# A nanobody against a Eucalyptus S-protein homolog

The target was an S-protein homolog from Eucalyptus, or possibly one domain of it. The site was a face of β-strands with exposed hydrophobic side chains, bordered by loops carrying charged residues.

Target sequence: MGKVTVLINNRLGGDAILRVHCKSKNNDLGVHDIKESWSFSFTPKFFGGTLFFCSFSWPGRFEWFDIYKEKRDVRFCEQCIWKISPKGPCRLSDSAEFDVCYPWNPKPPM

Starting nanobody (VHH): EVQLVESGGGVVQPGGSLRLSCVASRITYPLKNVAWYRQTPGNQRDWLATIVKSSLTFYADSVKGRFTVSRDNAKNTVYLQMNSLRPEDTALYYCRDNKLKYWGQGTLVTVSS

This is the structural model for those sequences.
Amino acid sequence: MGKVTVLINNRLGGDAILRVHCKSKNNDLGVHDIKESWSFSFTPKFFGGTLFFCSFSWPGRFEWFDIYKEKRDVRFCEQCIWKISPKGPCRLSDSAEFDVCYPWNPKPPM
Amino acid sequence: EVQLVESGGGVVQPGGSLRLSCVASRITYPLKNVAWYRQTPGNQRDWLATIVKSSLTFYADSVKGRFTVSRDNAKNTVYLQMNSLRPEDTALYYCRDNKLKYWGQGTLVTVSS
């Protein structure tokens, strides 16, 4: 298992700034206001099942998504490149298209 | 089998520029996703930039605004143009296609006065 990079690309449209706050069990990556893109890297844990969960916000919207989930992602990307649009996150696949799309996470009770 | 071969490394002064090349070892078919990485001794490889198809590009924050990835499909070649080079850019540079599992030998870039 090599180093993984997650890139979040802002595709909200217009001049909207995407505010992202990502955390894992052991790391809080802080708040980032993204005009174009932002990336971070990590080495997946051998037995821990790495998870990065994030909030995504822009004017009038607040959403959640697990931007990296080892069970879902480790076999599919070492550079996990996401386009974030209002309809949801889509990831780059081996076909060179952003065709792996998910709905936003339901808003759980905290 | 198709492998990517890196070239164009060398010694350059701080503030200088260098263009790296990434070519396929065989004339099979066009590359789709090609990514550039670099590695210093004792560290894992760091992703720098990716080009998808002919013109869609993505950059790590550490190189945005200084590095540009591009391709020439007629030559089946991907380039990394590196500007405003700094001593911390000194590393062994690799390219990789997402369909190929092997690393090339890399090309060494040294930024020093």
């Amino acid at each position: 298992m090599g180093k993984v990079t997650v890139l979040i690309n802002n595709r909200l449209g217009g001049d909207a700034i995407l505010r992202v706050h990502c955390k894992s069990k052991n790391n809080d990556l802080g708040v980032h206001d993204i005009k174009e893109s932002w990336s971070f890297s990590f080495t997946p844990k051998f037995f821990g099942g790495t998870l990065f969960f994030c909030s995504f916000s822009w004017p009038g919207r607040f959403e959640w998504f697990d931007i990296y989930k080892e069970k879902r992602d480790v076999r599919f990307c070492e550079q996990c490149i996401w386009k974030i649009s209002p309809k949801g996150p889509c990831r780059l696949s081996d076909s060179a298209e952003f065709d792996v799309c998910y709905p936003w996470n339901p808003k759980p009770p905290m | 089998e198709v492998q990517l071969v890196e070239s164009g490394g060398g010694v350059v002064q701080p503030g200088g520029s260098l263009r790296l090349s990434c070519v396929a070892s065989r004339i099979t078919y066009p590359l789709k996703n090609v990514a550039w990485y670099r590695q210093t001794p004792g560290n894992q490889r760091d992703w720098l930039a990716t080009i998808v198809k002919s013109s869609l590009t993505f950059y790590a924050d550490s190189v945005k605004g200084r590095f540009t990835v591009s391709r020439d499909n007629a030559k089946n070649t991907v380039y990394l143009q590196m500007n405003s080079l700094r001593p911390e850019d000194t590393a062994l540079y690799y390219c990789r296609d997402n369909k190929l599992k092997y690393w090339g030998q890399g090309t060494l870039v040294t930024v020093s006065s």

Numbering runs sequentially along each chain and follows no antibody scheme. Nothing here was measured: the structures and outcomes are all predictions. Each variant was made from the best design so far, the incumbent, and compared with it.

## The strand face and its neighboring loop

The first edit was Phe58→Leu in CDR2, where the ring lay across target Leu7, Asn9, Ile81 and Phe98. The variant ranked lower. Leucine held on to Leu7 and Ile81 but lost Asn9 and Phe98, suggesting that it was too small to span the patch.

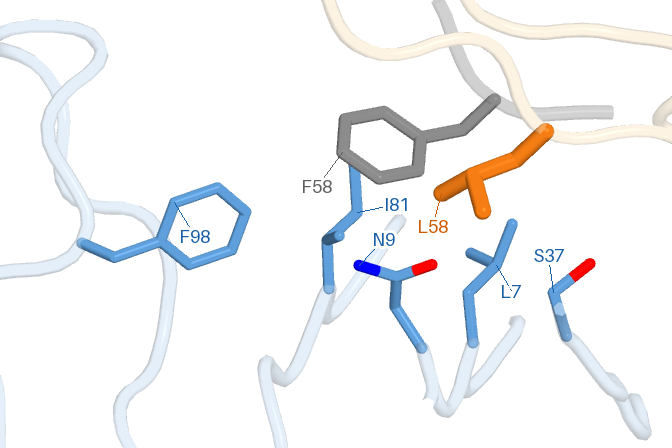
Phe58→Leu, with the old side chain gray, the new one orange, and target Leu7, Asn9, Ser37, Ile81 and Phe98 blue. These views use one predicted model apiece and draw its polar contacts as dashes; only those that persist from model to model count as bonds in the text.

Lys32→Arg changed a CDR1 residue that rested against target Ala96. The ranking hardly moved. Arginine found no lasting partner, and the hydrogen bond from binder Asn98 to target Asp94 disappeared, so neither original contact seemed essential.

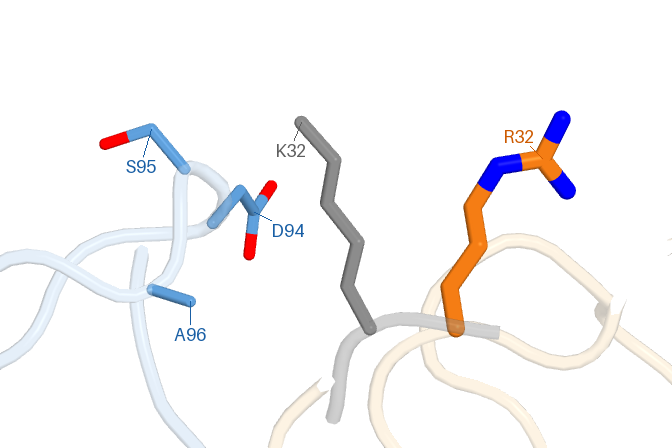
Lys32→Arg beside target Asp94, Ser95 and Ala96.

In CDR2, Lys53→Asn replaced a side chain that touched target Ala96 and formed a salt bridge with Glu97. The calculation had no clear preference. Asparagine gave up the bridge but hydrogen-bonded to the Ala96 backbone, which may have compensated.

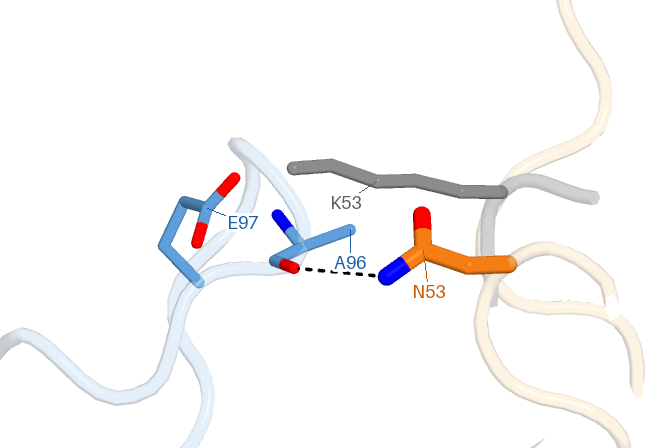
Lys53→Asn with target Ala96 and Glu97.

Next door, Val52→Gly removed a side chain that sat against target Leu92 and Ala96. This was strongly disfavored, and the nanobody could not be placed reliably. Glycine offers little nonpolar surface and loosens the backbone, and either effect could have been responsible.

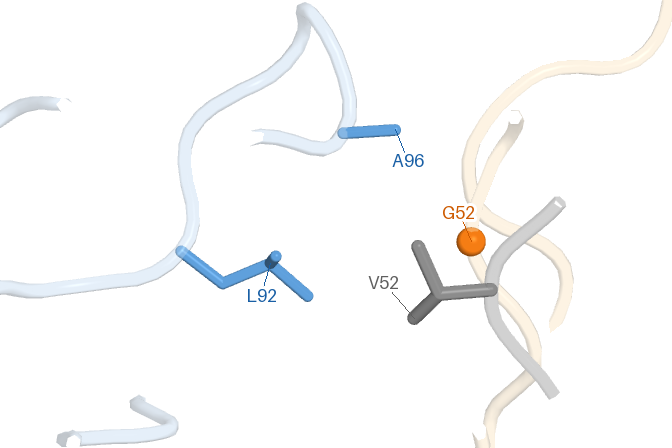
Val52→Gly with target Leu92 and Ala96.

Lys99→Arg altered a CDR3 residue that only grazed target Asp94. It ranked about level with the incumbent. Arginine made no persistent contact, and binder Asn98 again lost its hydrogen bond to Asp94 at no evident cost.

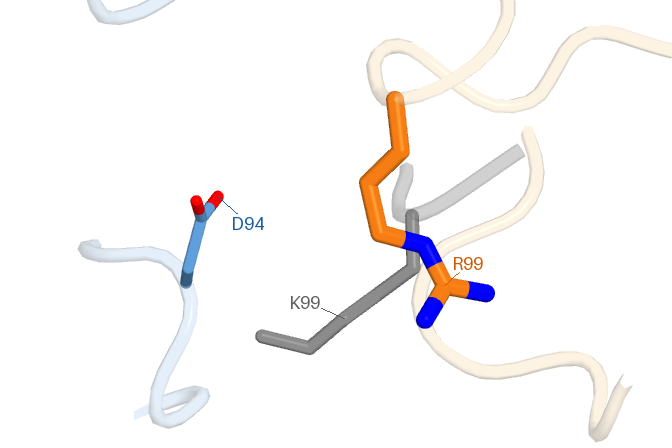
Lys99→Arg near target Asp94.

Asn33→Tyr/Lys53→Arg/Phe58→Leu came as one variant. Asn33 in CDR1 had brushed target Leu92, Ser93 and Ala96, Lys53 had engaged Ala96 and Glu97, and Phe58 had covered the patch around Leu7. The calculation disfavored the combination. Tyrosine settled against target Ile81 and Leu92, and arginine bonded to Glu97 and the Ala96 backbone, but leucine again lost Asn9 and Phe98. Given its earlier result, leucine was a plausible cause, while tyrosine's own effect remained unknown.

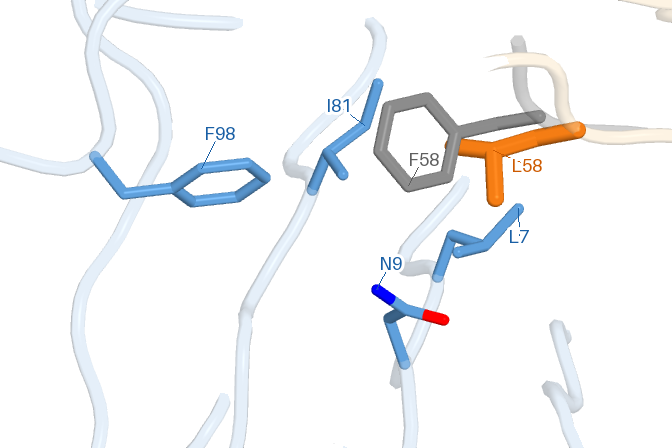
The Phe58→Leu edit of this variant, with target Leu7, Asn9, Ile81 and Phe98.

Lys53→Arg was then made alone, at the contact with target Ala96 and Glu97. The ranking was essentially unchanged, so the starting design remained the incumbent. Arginine preserved the packing and salt bridge, and its extra hydrogen bond to the Ala96 backbone apparently added little.

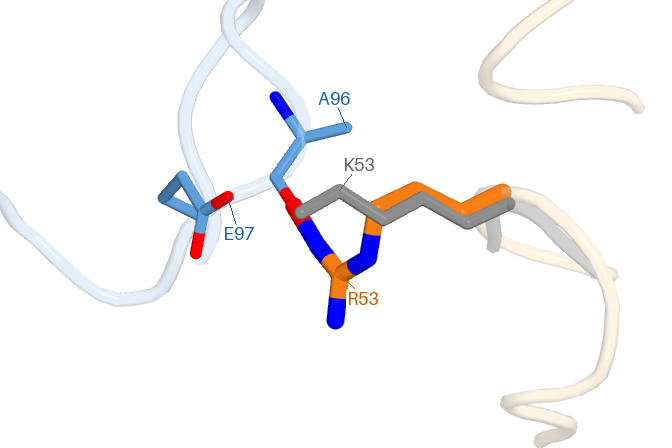
Lys53→Arg with target Ala96 and Glu97.

## CDR3 and the flank of CDR2

In Ser54→Asn/Asn98→Met/Leu100→Arg, only Asn98 of CDR3 had a regular partner beforehand, through its hydrogen bond to target Asp94. This variant ranked higher and became the incumbent, carrying all three edits forward. Methionine lightly touched target Gln79, Leu92 and Asp94, while Asn54 in CDR2 and Arg100 in CDR3 made no lasting contact. Binder Thr50 and Val52 actually lost their packing against target Ile81 and Leu92, respectively. The contacts did not explain the gain, and no single edit could be credited.

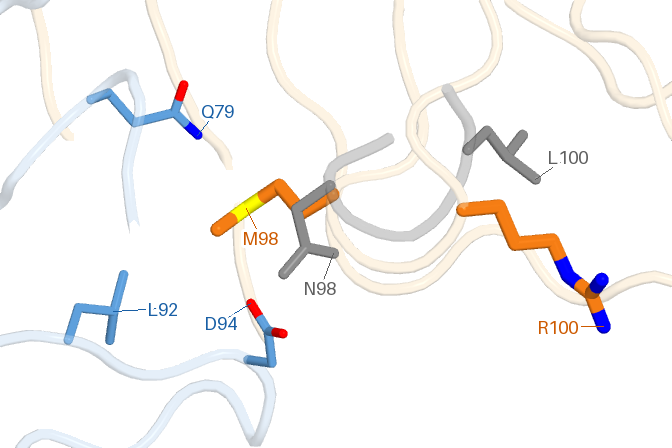
Asn98→Met/Leu100→Arg with target Gln79, Leu92 and Asp94.

Leu56→Tyr put a ring at a CDR2 position that had just skimmed target Phe98. It ranked far lower. Tyrosine lay against target Arg11 and Phe98, and binder Asn33 and Val52 gained packing, but framework Gln44 lost its hydrogen bond to target Thr43. Perhaps accommodating the ring strained the fit elsewhere.

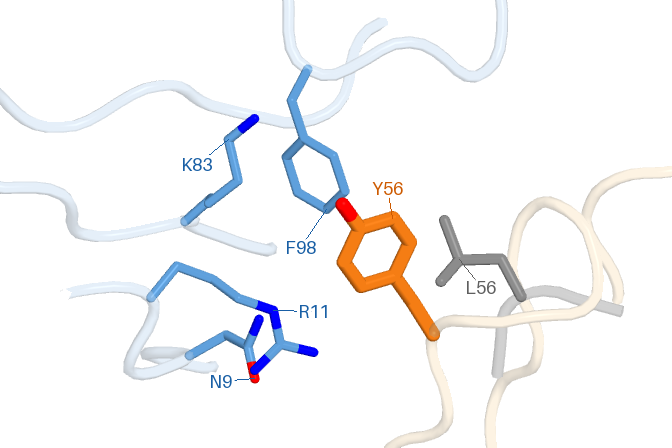
Leu56→Tyr among target Asn9, Arg11, Lys83 and Phe98.

Lys99→Arg recurred on the new incumbent, where lysine still made only glancing contact with target Asp94. This time it was disfavored. Arginine now leaned on Asp94 and no other contact was lost, leaving the drop unexplained, though both its neighbors in CDR3 had changed since the earlier attempt.

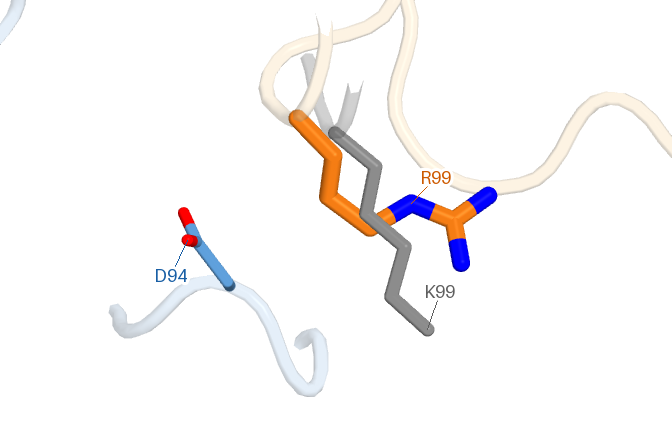
Lys99→Arg beside target Asp94.

## CDR2 across the hydrophobic patch and its rim

Phe58→Leu was also repeated, removing the ring from target Leu7, Asn9, Ile81 and Phe98. The variant ranked far below the incumbent. Leucine once more reached only Leu7 and Ile81, and now the nanobody shifted, with its Gln44 leaving target Lys3 and Thr43. The ring probably helped set the orientation of the whole binder.

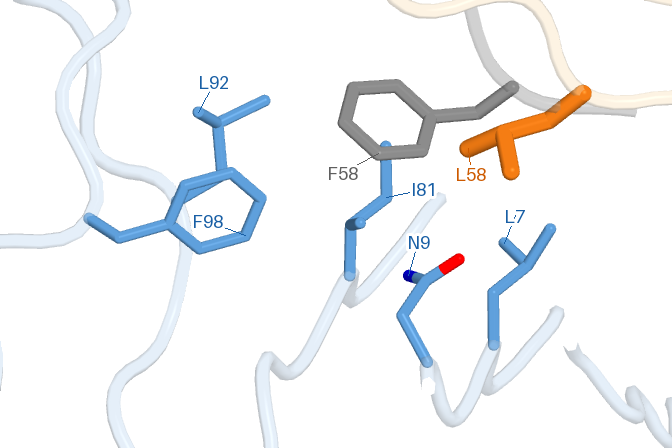
Phe58→Leu with target Leu7, Asn9, Ile81, Leu92 and Phe98.

Lys53→His returned to the residue facing target Ala96 and Glu97. It was neither favored nor disfavored. Histidine stayed against Ala96, bonded to its backbone, and replaced the Glu97 salt bridge with a hydrogen bond. As with asparagine, a polar donor seemed sufficient.

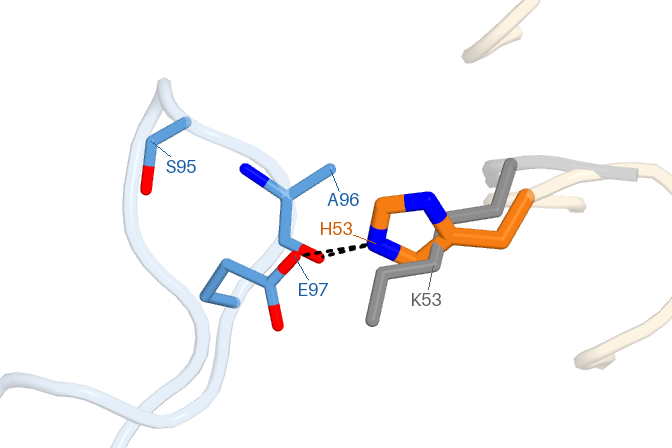
Lys53→His beside target Ser95, Ala96 and Glu97.

Val52→Ile enlarged a side chain that, in this incumbent, rested only on target Ala96. The two designs ranked about equally, and valine stayed. Isoleucine reached target Leu92 as well, but that was evidently not enough in this setting.

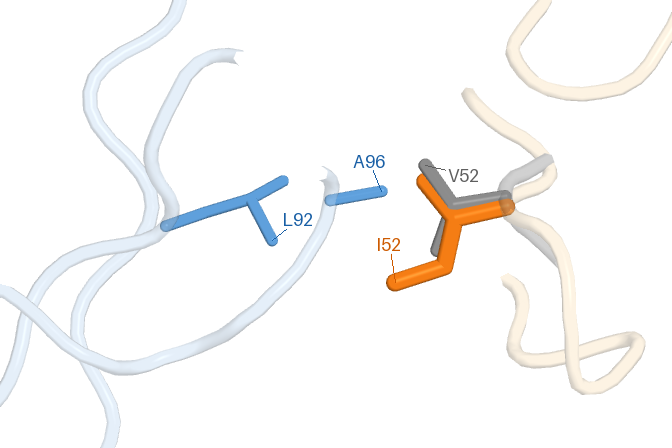
Val52→Ile with target Leu92 and Ala96.

Leu56→Glu introduced a negative charge where leucine made its faint contact with target Phe98. The calculation favored it, and it became the incumbent. Glutamate formed salt bridges with target Arg11 and Lys83. Binder Asn33, Val52 and Phe58 also gained packing against target Ala96, Leu92 and Lys83, respectively. Taken with the tyrosine result, this suggested that the basic rim rewarded complementary charge over bulk.

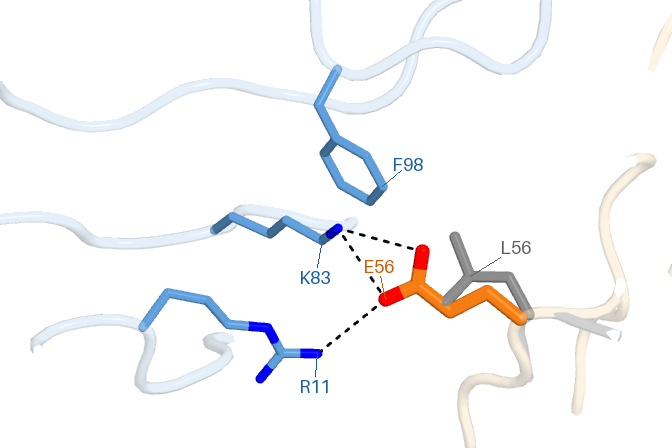
Leu56→Glu with target Arg11, Lys83 and Phe98.

Phe58→Glu placed another carboxylate nearby, replacing the ring that now touched target Leu7, Asn9, Ile81, Lys83 and Phe98. It was heavily disfavored, and no dependable model of the complex emerged. Burying a charge against a largely nonpolar patch would cost it its hydration, probably compounding the loss of the ring.

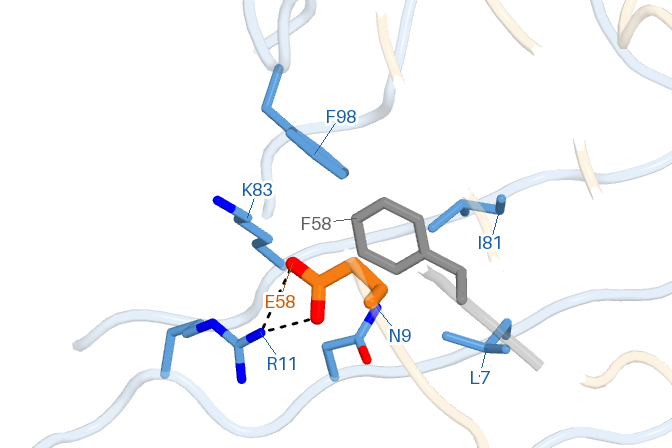
Phe58→Glu with target Leu7, Asn9, Arg11, Ile81, Lys83 and Phe98.

Val52→Ile came up again, now with Glu56 present and valine touching both target Leu92 and Ala96. The variant ranked higher and was kept. Isoleucine had the same partners, while binder Lys53 added packing against target Glu97. The larger side chain may have fitted more snugly in this background, though the contacts only partly explained the difference.

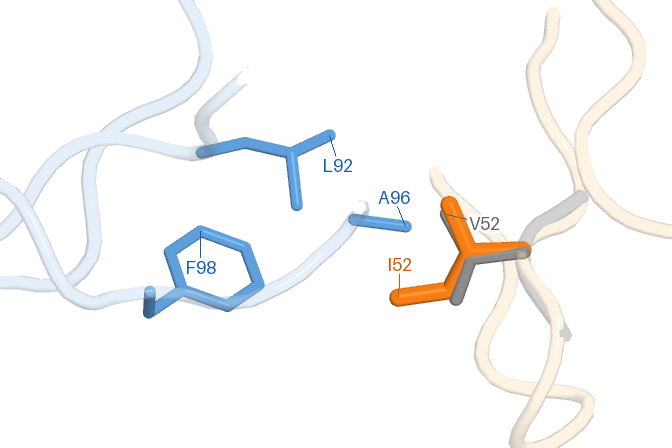
Val52→Ile with target Leu92, Ala96 and Phe98.

## The whole interface

That variant was the best overall. It carried Val52→Ile/Ser54→Asn/Leu56→Glu/Asn98→Met/Leu100→Arg, ranked far higher than the start, and had a confidently predicted interface.

Final nanobody: EVQLVESGGGVVQPGGSLRLSCVASRITYPLKNVAWYRQTPGNQRDWLATIIKNSETFYADSVKGRFTVSRDNAKNTVYLQMNSLRPEDTALYYCRDMKRKYWGQGTLVTVSS

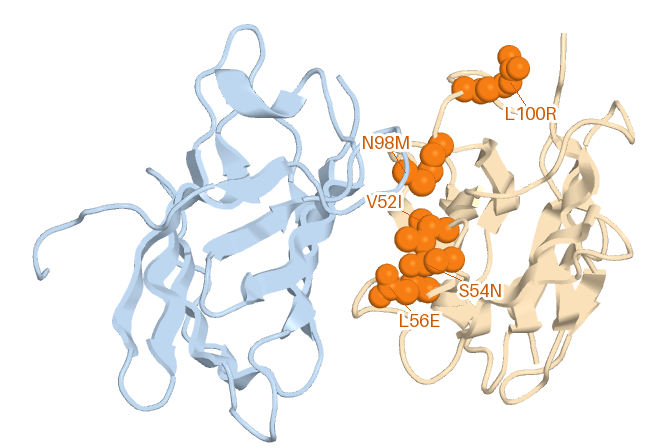
The final complex, with the target pale blue, the binder pale orange, and side chains that differ from the start as orange spheres.

Above all, the predictions favored hydrophobic coverage from CDR2. That meant phenylalanine at binder position 58, spanning target Leu7, Asn9, Ile81 and Phe98, and a branched aliphatic residue at 52 against Leu92 and Ala96. Isoleucine outranked valine there only once Glu56 was present.

At the rim, they favored glutamate at 56, facing target Arg11 and Lys83, although only the Lys83 bridge persisted in the final model. Position 53 accepted lysine, arginine, asparagine or histidine about equally. Asn54, Met98 and Arg100 were favored as a set, with methionine ending up against target Leu92.

Several unedited positions also lined the modelled interface, so their preferences went untested. Framework Trp47 covered target Thr5, Leu7, Gln79 and Ile81, while binder Asp46 and Arg96 paired with target Lys3 and Glu78, respectively.

The predictions argued against leucine or glutamate at 58, glycine at 52, tyrosine at 56 and, in the background with the altered CDR3, arginine at 99. Added contacts alone were an unreliable guide, and the same edit could rank differently as the surrounding residues changed.